Q: The target is an alpha crystallin/Hsp20 domain from Brassicaceae: MAYESKQLPDGKLYVRVDMPGVPSDNFTVSVTNGRVKVTGEAPAVGHDSSGRFYSGDVAMLSTPVDIPSHRIKTITKNGVTGLLIPPF

The starting antibody Fv is: VH: EVQLVESGGGLVQPGGSLRLSCVASGLTISDYVMSWVRQAPGKGLEWVSAISAGSGNTYYSDSVKGRFTISRDSSMNTLYLQMDSLRVEDTAVYFCARGRPYYDDDGPRYSLAPDYWGQGTLVTVSS VL: QSVVTQPPSVSAAPGQKVTISCSGGSFEFELADVSWYQQLPGTAPKLLIYDDNKRPSGIPDRFSGSKSGTSATLDITGLQTGDEADYYCGTLDDELTTGVFGGGTKLTVL

Predicted complex (target, then binder):
């Protein structure tokens, strides 16, 4: 799972995650104890297979904070998910 | 009461230099994203530069990158724009602007979006 | 790098409604927050809408913002002659590190 991040001028953290095949409604993001974790599931195509599952930590914040998921803005398009994580 | 007062504008020849100042009162400038935004006569708004709260990371539009330098002096509570290698197209009113924290149920949020603007200072670059 | 686009002008009679659009063309535009500014003649801009659809204190609810996909809109209802101004949308560029404004929309109240 490829990802990159950068700090924005307003204090937000932008994270971009490649999860090919994952629909916009088939991913989760969480920030617990400063750990930014993303999961996603790409459904199986054709014959019954388990599909593809993506899971991983994509950033570690300097402060071990929990951020409620509703405060994290997300957009998914063409297998790419962008996250904006607010300052804490 | 919050105030942002720009100064240092004037007439300068192409290739010259000018330093703009923005003195703030009623706020501590290092707590905010601070920006310079310009408006050429009869034209729209153009973002020029910003400096982040706290760490003071600096950001520039492509049109000024390498020629302009944003900085601040916390002891004077003053934002600066050093403008070098000035061109005729840099002619504009230059506004100092504050990006504010705002509140919701989860606490303050920071924004690049300016919520308070100074009156502006005119820079004219002309032979 | 995407340019945000606004119509150059709109007009309507007092009491009517206008809609001003702000269109970006990038993935990052959909993610970034949109703000709206009113600039009365000879004055500095004033924030009307932040975070796509929120009003700062003192802005009447006849000003409203929304964002869907690659487009944001400012709606002004109950138009008054004092609303005659230039309106700008503001957001972030495709790298999310520099601000960008639309070209502005002149509102004429006839």
């Amino acid at each position: 799972m490829a990802y990159e991040s950068k700090q924005l001028p307003d204090g937000k953290l932008y994270v971009r995650v490649d999860m090919p095949g994952v629909p916009s409604d088939n991913f989760t993001v969480s920030v617990t104890n400063g750990r930014v974790k993303v999961t996603g599931e790409a459904p199986a195509v054709g014959h019954d297979s388990s599909g593809r599952f993506y899971s991983g930590d994509v950033a570690m914040l300097s402060t071990p904070v929990d951020i409620p998921s509703h405060r994290i803005k997300t957009i998914t398009k063409n297998g790419v998910t962008g996250l904006l994580i607010p300052p804490f | 009461e919050v105030q942002l007062v720009e100064s240092g504008g004037g007439l300068v020849q192409p290739g010259g230099s000018l330093r703009l100042s923005c003195v703030a009162s009623g706020l501590t400038i290092s707590d905010y994203v601070m920006s310079w935004v310009r408006q050429a006569p009869g034209k729209g708004l153009e973002w020029v530069s910003a400096i982040s709260a706290g760490s003071g990371n600096t950001y520039y539009s492509d049109s000024v990158k390498g020629r302009f330098t944003i900085s601040r002096d916390s002891s004077m509570n003053t934002l600066y724009l050093q403008m070098d290698s000035l061109r005729v197209e840099d002619t504009a009113v230059y506004f100092c602007a504050r990006g504010r924290p705002y509140y919701d149920d989860d606490g303050p949020r920071y924004s690049l979006a300016p919520d308070y603007w100074g009156q502006g200072t005119l820079v004219t670059v002309s032979s | 790098q995407s340019v945000v686009t606004q119509p150059p002008s709109v007009s309507a009679a007092p009491g009517q409604k206008v809609t001003i659009s702000c269109s970006g063309g990038s993935f990052e535009f959909e993610l970034a927050d949109v703000s709206w500014y009113q600039q009365l003649p000879g004055t500095a801009p004033k924030l009307l809408i932040y975070d796509d659809n929120k009003r700062p204190s003192g802005i009447p609810d006849r000003f409203s913002g929304s964002k869907s996909g690659t487009s944001a809109t400012l709606d002004i209802t109950g138009l008054q002659t004092g609303d005659e101004a230039d309106y700008y949308c503001g957001t972030l560029d495709d790298e999310l590190t520099t601000g960008v404004f639309g070209g502005g929309t002149k509102l004429t109240v006839l």

A: All structures and binding effects here are computed predictions, not measurements.

Q: Numbering each chain sequentially, evaluate HC Y59->G, LC L31->V and LC D52->W: better binder, worse binder, or equivalent?

A: A worse binder is predicted. In the starting design, HC Y59 rests on target P9, LC L31 nestles among target Y14, I75 and L84, and LC D52 forms a salt bridge with target K73. The variant cannot be placed reliably. Lost hydrophobic bulk or lost charge could be responsible.

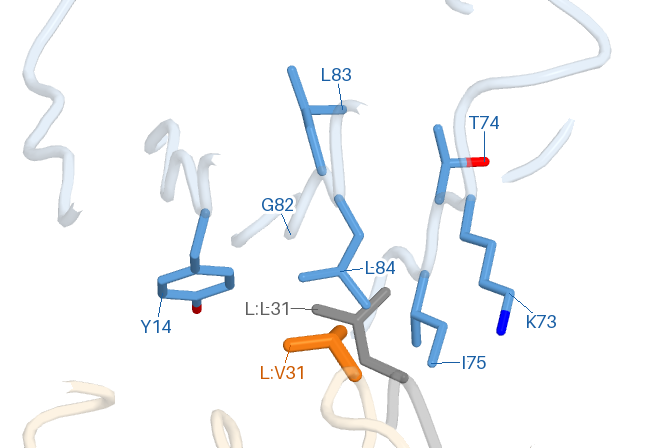
LC L31->V near target Y14, I75 and L84, with the old side chain gray, the new one orange and target residues blue. In every panel, a dashed line is a polar contact in that particular model; a bond that most other predictions lack is treated as absent in the text.

Q: What is the net effect on binding of HC Y110->D with LC E95->D?

A: No net effect is predicted. HC Y110 grazes target D10 and K12, while aspartate puts a like charge near D10. LC D95 keeps the hydrogen bond to target K6, which uses the backbone and so probably tolerates a shorter side chain.

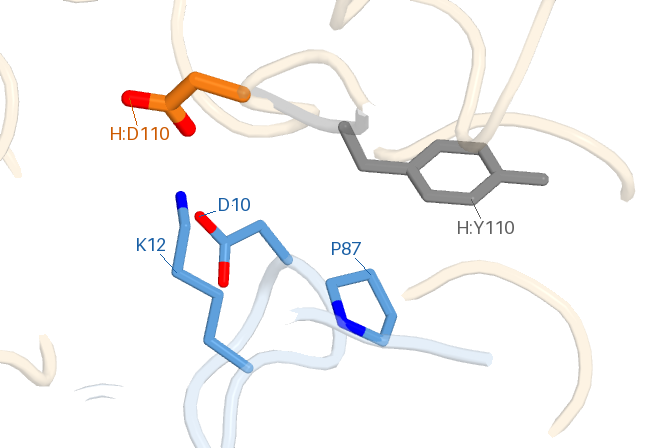
HC Y110->D with target D10 and K12.

Q: How do HC V33->N and LC D52->E affect affinity?

A: Predicted affinity is about the same. HC position 33 skims target P9 and D10 either way. The longer LC E52 loses the salt bridge to target K73, suggesting that this pairing is dispensable.

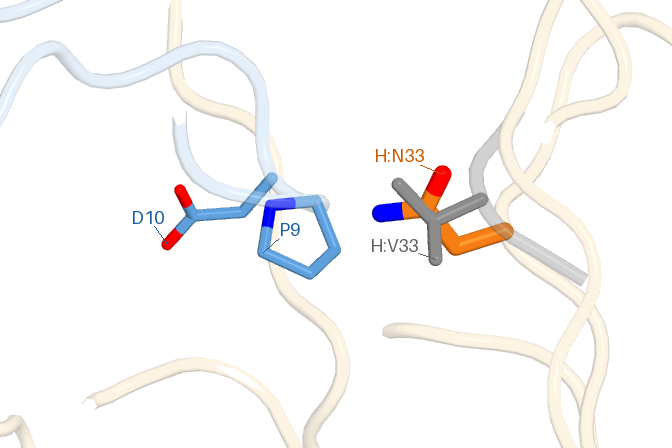
HC V33->N beside target P9 and D10.

Q: Is the binder better, worse or equivalent with HC D106->S and HC R109->Q?

A: Equivalent, as modelled. HC D106 has no stable partner, whereas serine hydrogen-bonds to target R71 and meets F88. HC position 109 goes from brushing target P86 to lying against P87. These extra CDR-H3 contacts bring no evident benefit.

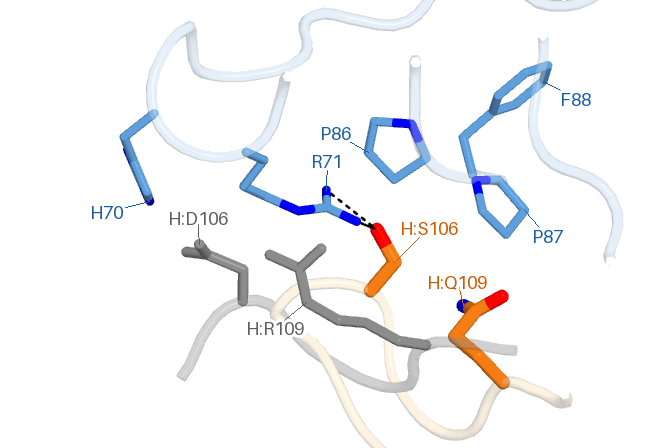
HC D106->S and HC R109->Q with target R71, P86, P87 and F88.

Q: What is the net effect of HC D106->G, HC Y110->D and LC E95->D?

A: No net change in computed binding. HC position 106 stays unengaged, HC D110 now leans on target D10, and LC D95 retains the backbone bond to target K6. The main contacts survive, which may explain the tie.

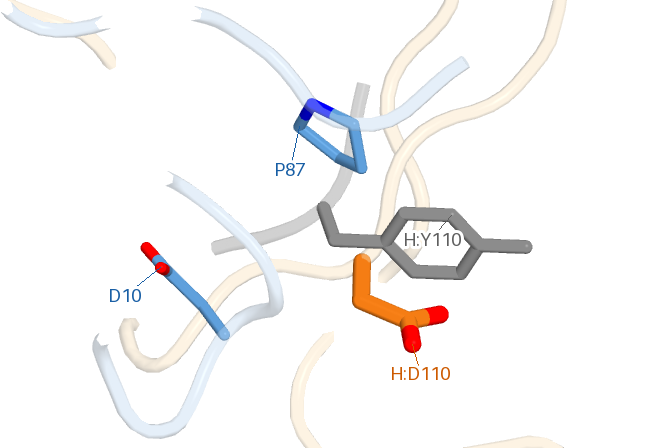
HC Y110->D near target D10 and P87.

Q: Evaluate the effect of LC E30->K and LC L96->Y on affinity.

A: Predicted affinity decreases. LC E30 pairs with target K77, and LC L96 sits against target L8 and Y14. The variant has no dependable binding geometry. Turning a salt bridge into a repulsion is a plausible cause, though tyrosine may contribute.

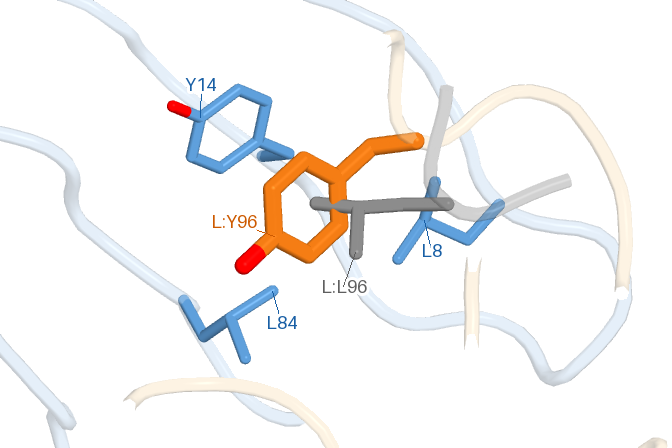
LC L96->Y with target L8, Y14 and L84.

Q: Evaluate HC D106->Y with HC Y110->E: better, worse, or equivalent?

A: The prediction is an equivalent binder. Unlike the aspartate, HC Y106 reaches target P68 and R71 and hydrogen-bonds to the D66 backbone. HC E110 remains on the fringe of target D10. Again, added contacts from this loop do not help.

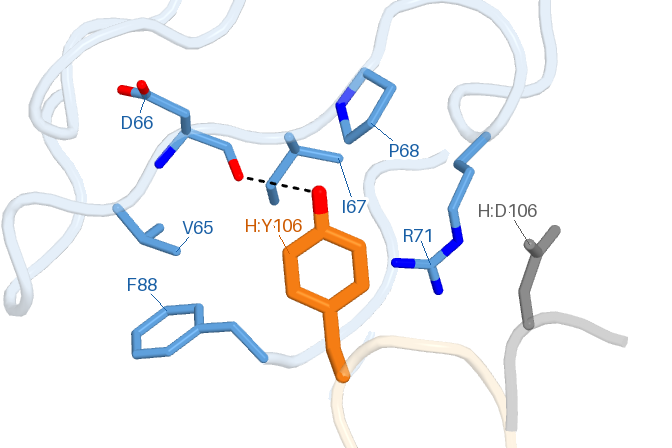
HC D106->Y near target D66, P68 and R71, with the old binder overlaid on the new pose.

Q: The running best is still the starting design. What is the net effect of LC E95->D, LC L96->M and LC T98->L?

A: A net gain in predicted binding, so all three carry forward. LC D95 keeps its bond to target K6. LC M96 holds target Y14 but lets go of L8, and LC position 98 stays off the target. Meanwhile, HC Y59 gains contact with target L8 and a hydrogen bond to the Q7 backbone. The binder may be seated better, but no single substitution can take the credit.

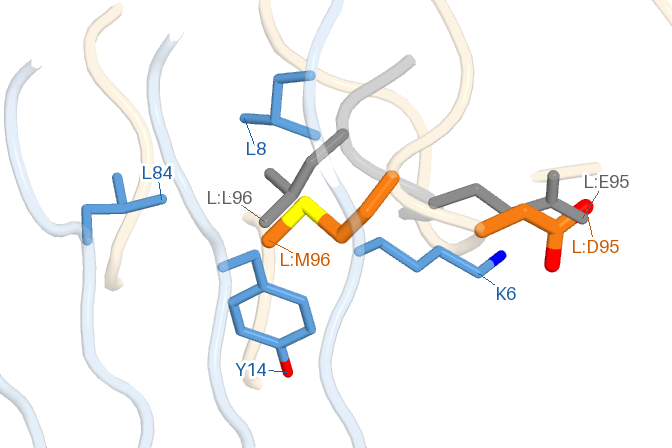
LC E95->D and LC L96->M with target K6, L8 and Y14.

Q: What does LC M96->W do to affinity?

A: Nothing discernible in the prediction, so methionine stays. Tryptophan covers target L8 as well as Y14, while LC F27 loses touch with target T81. The site apparently accepts a large ring without rewarding it.

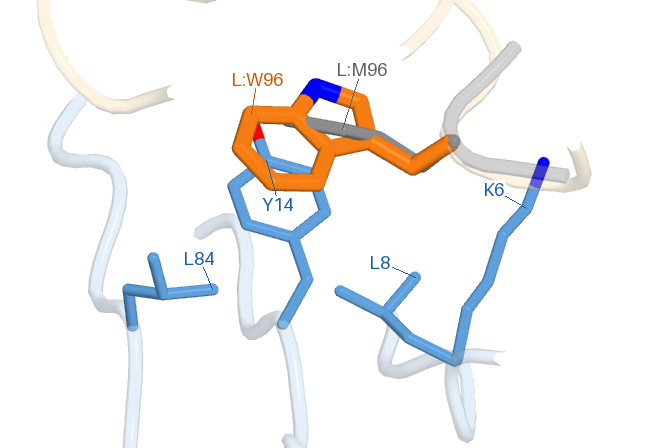
LC M96->W beside target L8 and Y14.

Q: Do HC S111->N and LC L31->W make a better, worse or equivalent binder?

A: A far worse one is predicted, with no trustworthy placement. HC S111 only grazes target D10, but LC L31 fits between target Y14, I75, G82 and L84 and bonds to K73 through its backbone. Tryptophan probably overfills that space, although it is not tested alone.

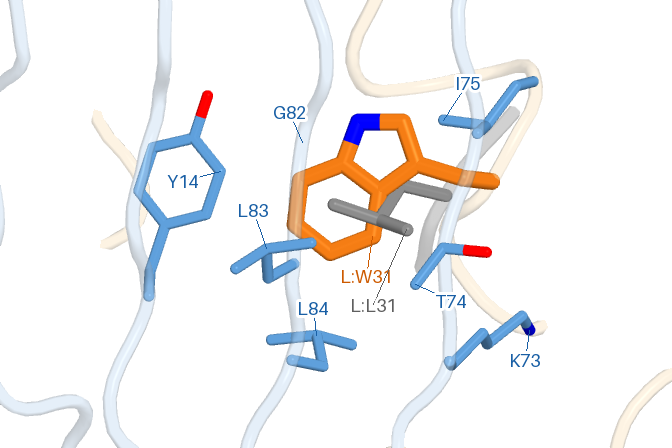
LC L31->W among target Y14, K73, I75 and L84.

Q: What is the net effect on binding when the running best takes HC G107->V?

A: A predicted net gain, and valine is kept. Neither residue touches the target consistently. Target R71 loses both a salt bridge with HC D106 and an unfavorable approach by HC R109. Valine may restrict the flexible CDR-H3 loop, but the contacts do not settle the reason.

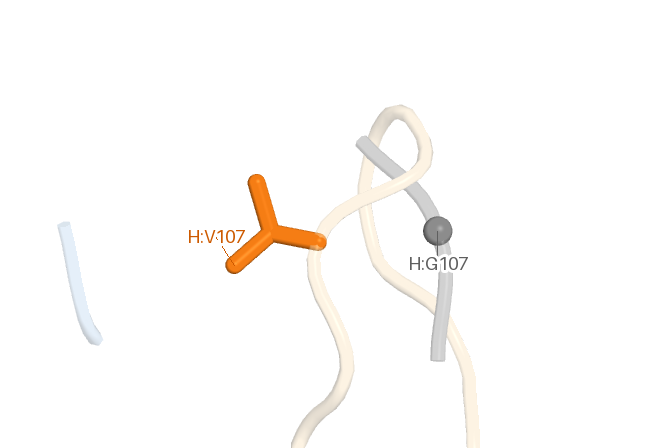
HC G107->V with the old binder overlaid on the new pose and no target residue near enough to draw.

Q: Evaluate the effect of HC Y59->E, HC S111->K and LC F27->Q on affinity.

A: Predicted affinity falls sharply, and the complex becomes uncertain. HC Y59 lies along target L8 and P9 and bonds to that stretch of backbone, LC F27 covers target I75, V80 and G82, and HC S111 is peripheral. Replacing both rings with polar groups likely sacrifices nonpolar burial, though the effects cannot be separated.

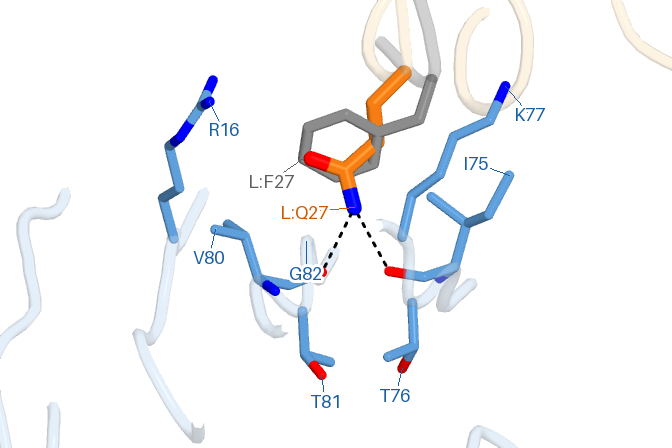
LC F27->Q with target I75, V80 and G82.

Q: Evaluate HC P101->Q with HC Y110->D: better, worse, or equivalent?

A: Better, by prediction, and both join the running best. HC position 101 stays clear of the target, while HC D110 comes closer to target D10 than tyrosine does. HC V107 and HC P108 now meet target F88, as HC R109 leaves P87. Since the aspartate brings no gain in earlier combinations, removing proline may help reshape the loop, but that is an inference.

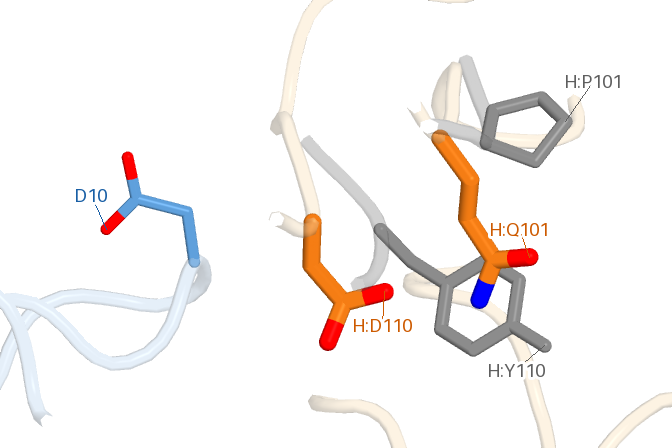
HC P101->Q and HC Y110->D with target D10.

Q: What is the net effect of HC R109->Q alone?

A: No net effect is expected, so arginine stays. Glutamine keeps the hydrogen bond to the target F88 backbone and removes the like charge near R71, but gives up P86. With other contacts shifting nearby, gains and losses may cancel.

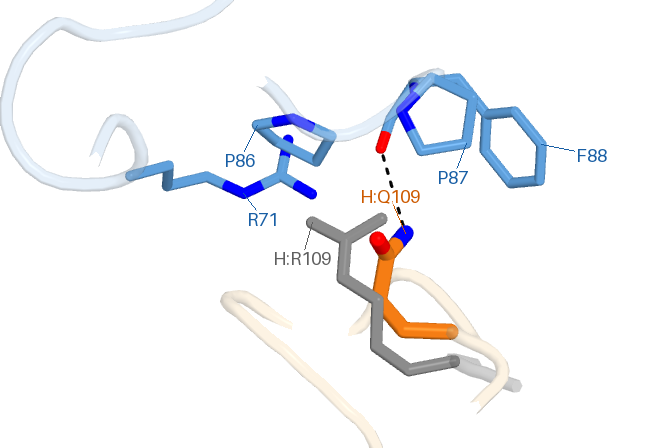
HC R109->Q with target R71, P86 and F88.

Q: How does affinity respond to HC Y102->P and HC V107->G?

A: It drops steeply in the prediction. HC position 102 loses its faint contact with target K12, and both HC G107 and HC P108 are out of touch with target F88. Glycine undoes an earlier gain, and proline may further distort the loop.

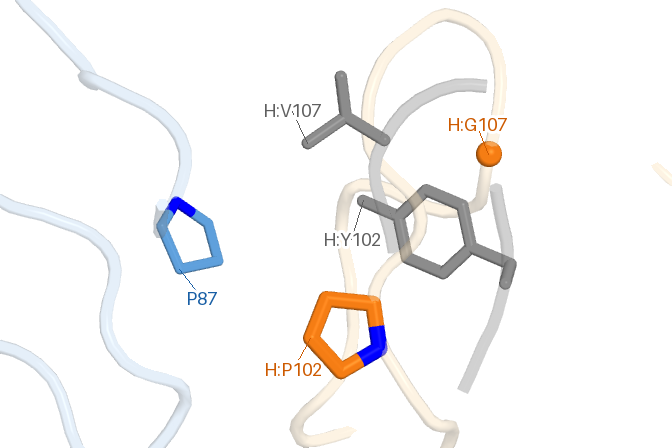
HC Y102->P and HC V107->G with target P87, the old binder overlaid on the new pose.

Q: Better, worse or equivalent with HC V107->G and LC M96->I?

A: Worse, as computed. LC I96 touches target L8 and Y14, as methionine does in the running best. With HC G107, however, the loop's contacts with target F88 and P86 disappear. Glycine is the likelier cause, since the reverse substitution helps on its own.

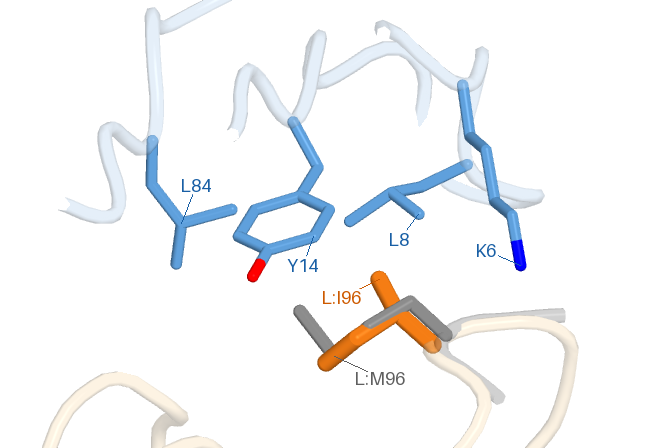
LC M96->I beside target L8 and Y14.

Q: Which design is best overall?

A: The one carrying HC P101->Q, HC G107->V, HC Y110->D, LC E95->D, LC L96->M and LC T98->L. It is predicted to bind far better than the start, with moderate confidence in the interface: VH: EVQLVESGGGLVQPGGSLRLSCVASGLTISDYVMSWVRQAPGKGLEWVSAISAGSGNTYYSDSVKGRFTISRDSSMNTLYLQMDSLRVEDTAVYFCARGRQYYDDDVPRDSLAPDYWGQGTLVTVSS VL: QSVVTQPPSVSAAPGQKVTISCSGGSFEFELADVSWYQQLPGTAPKLLIYDDNKRPSGIPDRFSGSKSGTSATLDITGLQTGDEADYYCGTLDDDMTLGVFGGGTKLTVL

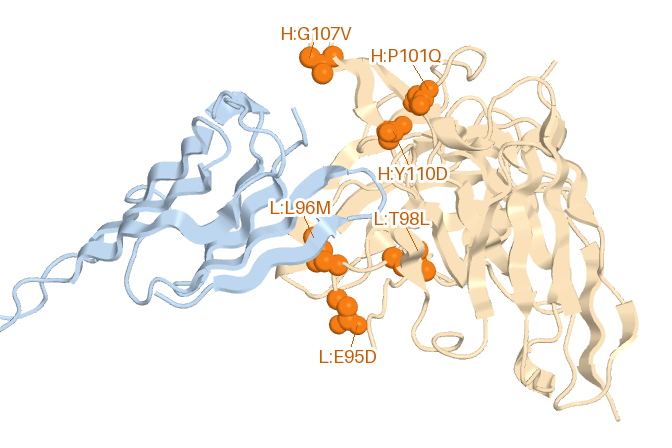
The final complex, with the target pale blue, the binder pale orange and the side chains that differ from the start as orange spheres.

Q: What does this target want from a binder?

A: The predictions favor nonpolar side chains against the target's strands: aromatic LC F27 over I75 and V80, leucine at LC 31 between Y14 and L84, and a hydrophobic residue such as methionine at LC 96 by L8 and Y14. Acidic LC E28, LC E30 and LC D33 complement target R16, K77 and K73. HC Y59 suits target Q7 through P9, offering both a ring and hydrogen bonding. Valine at HC 107, near target F88, is the only gain traced to a single substitution.

The predictions disfavor glycine at HC 107. Judging from combined substitutions, they also argue against resizing LC L31, removing the rings of LC F27 or HC Y59, making LC 30 positive, or putting proline at HC 102. Extra contacts from HC 106 bring no predicted benefit.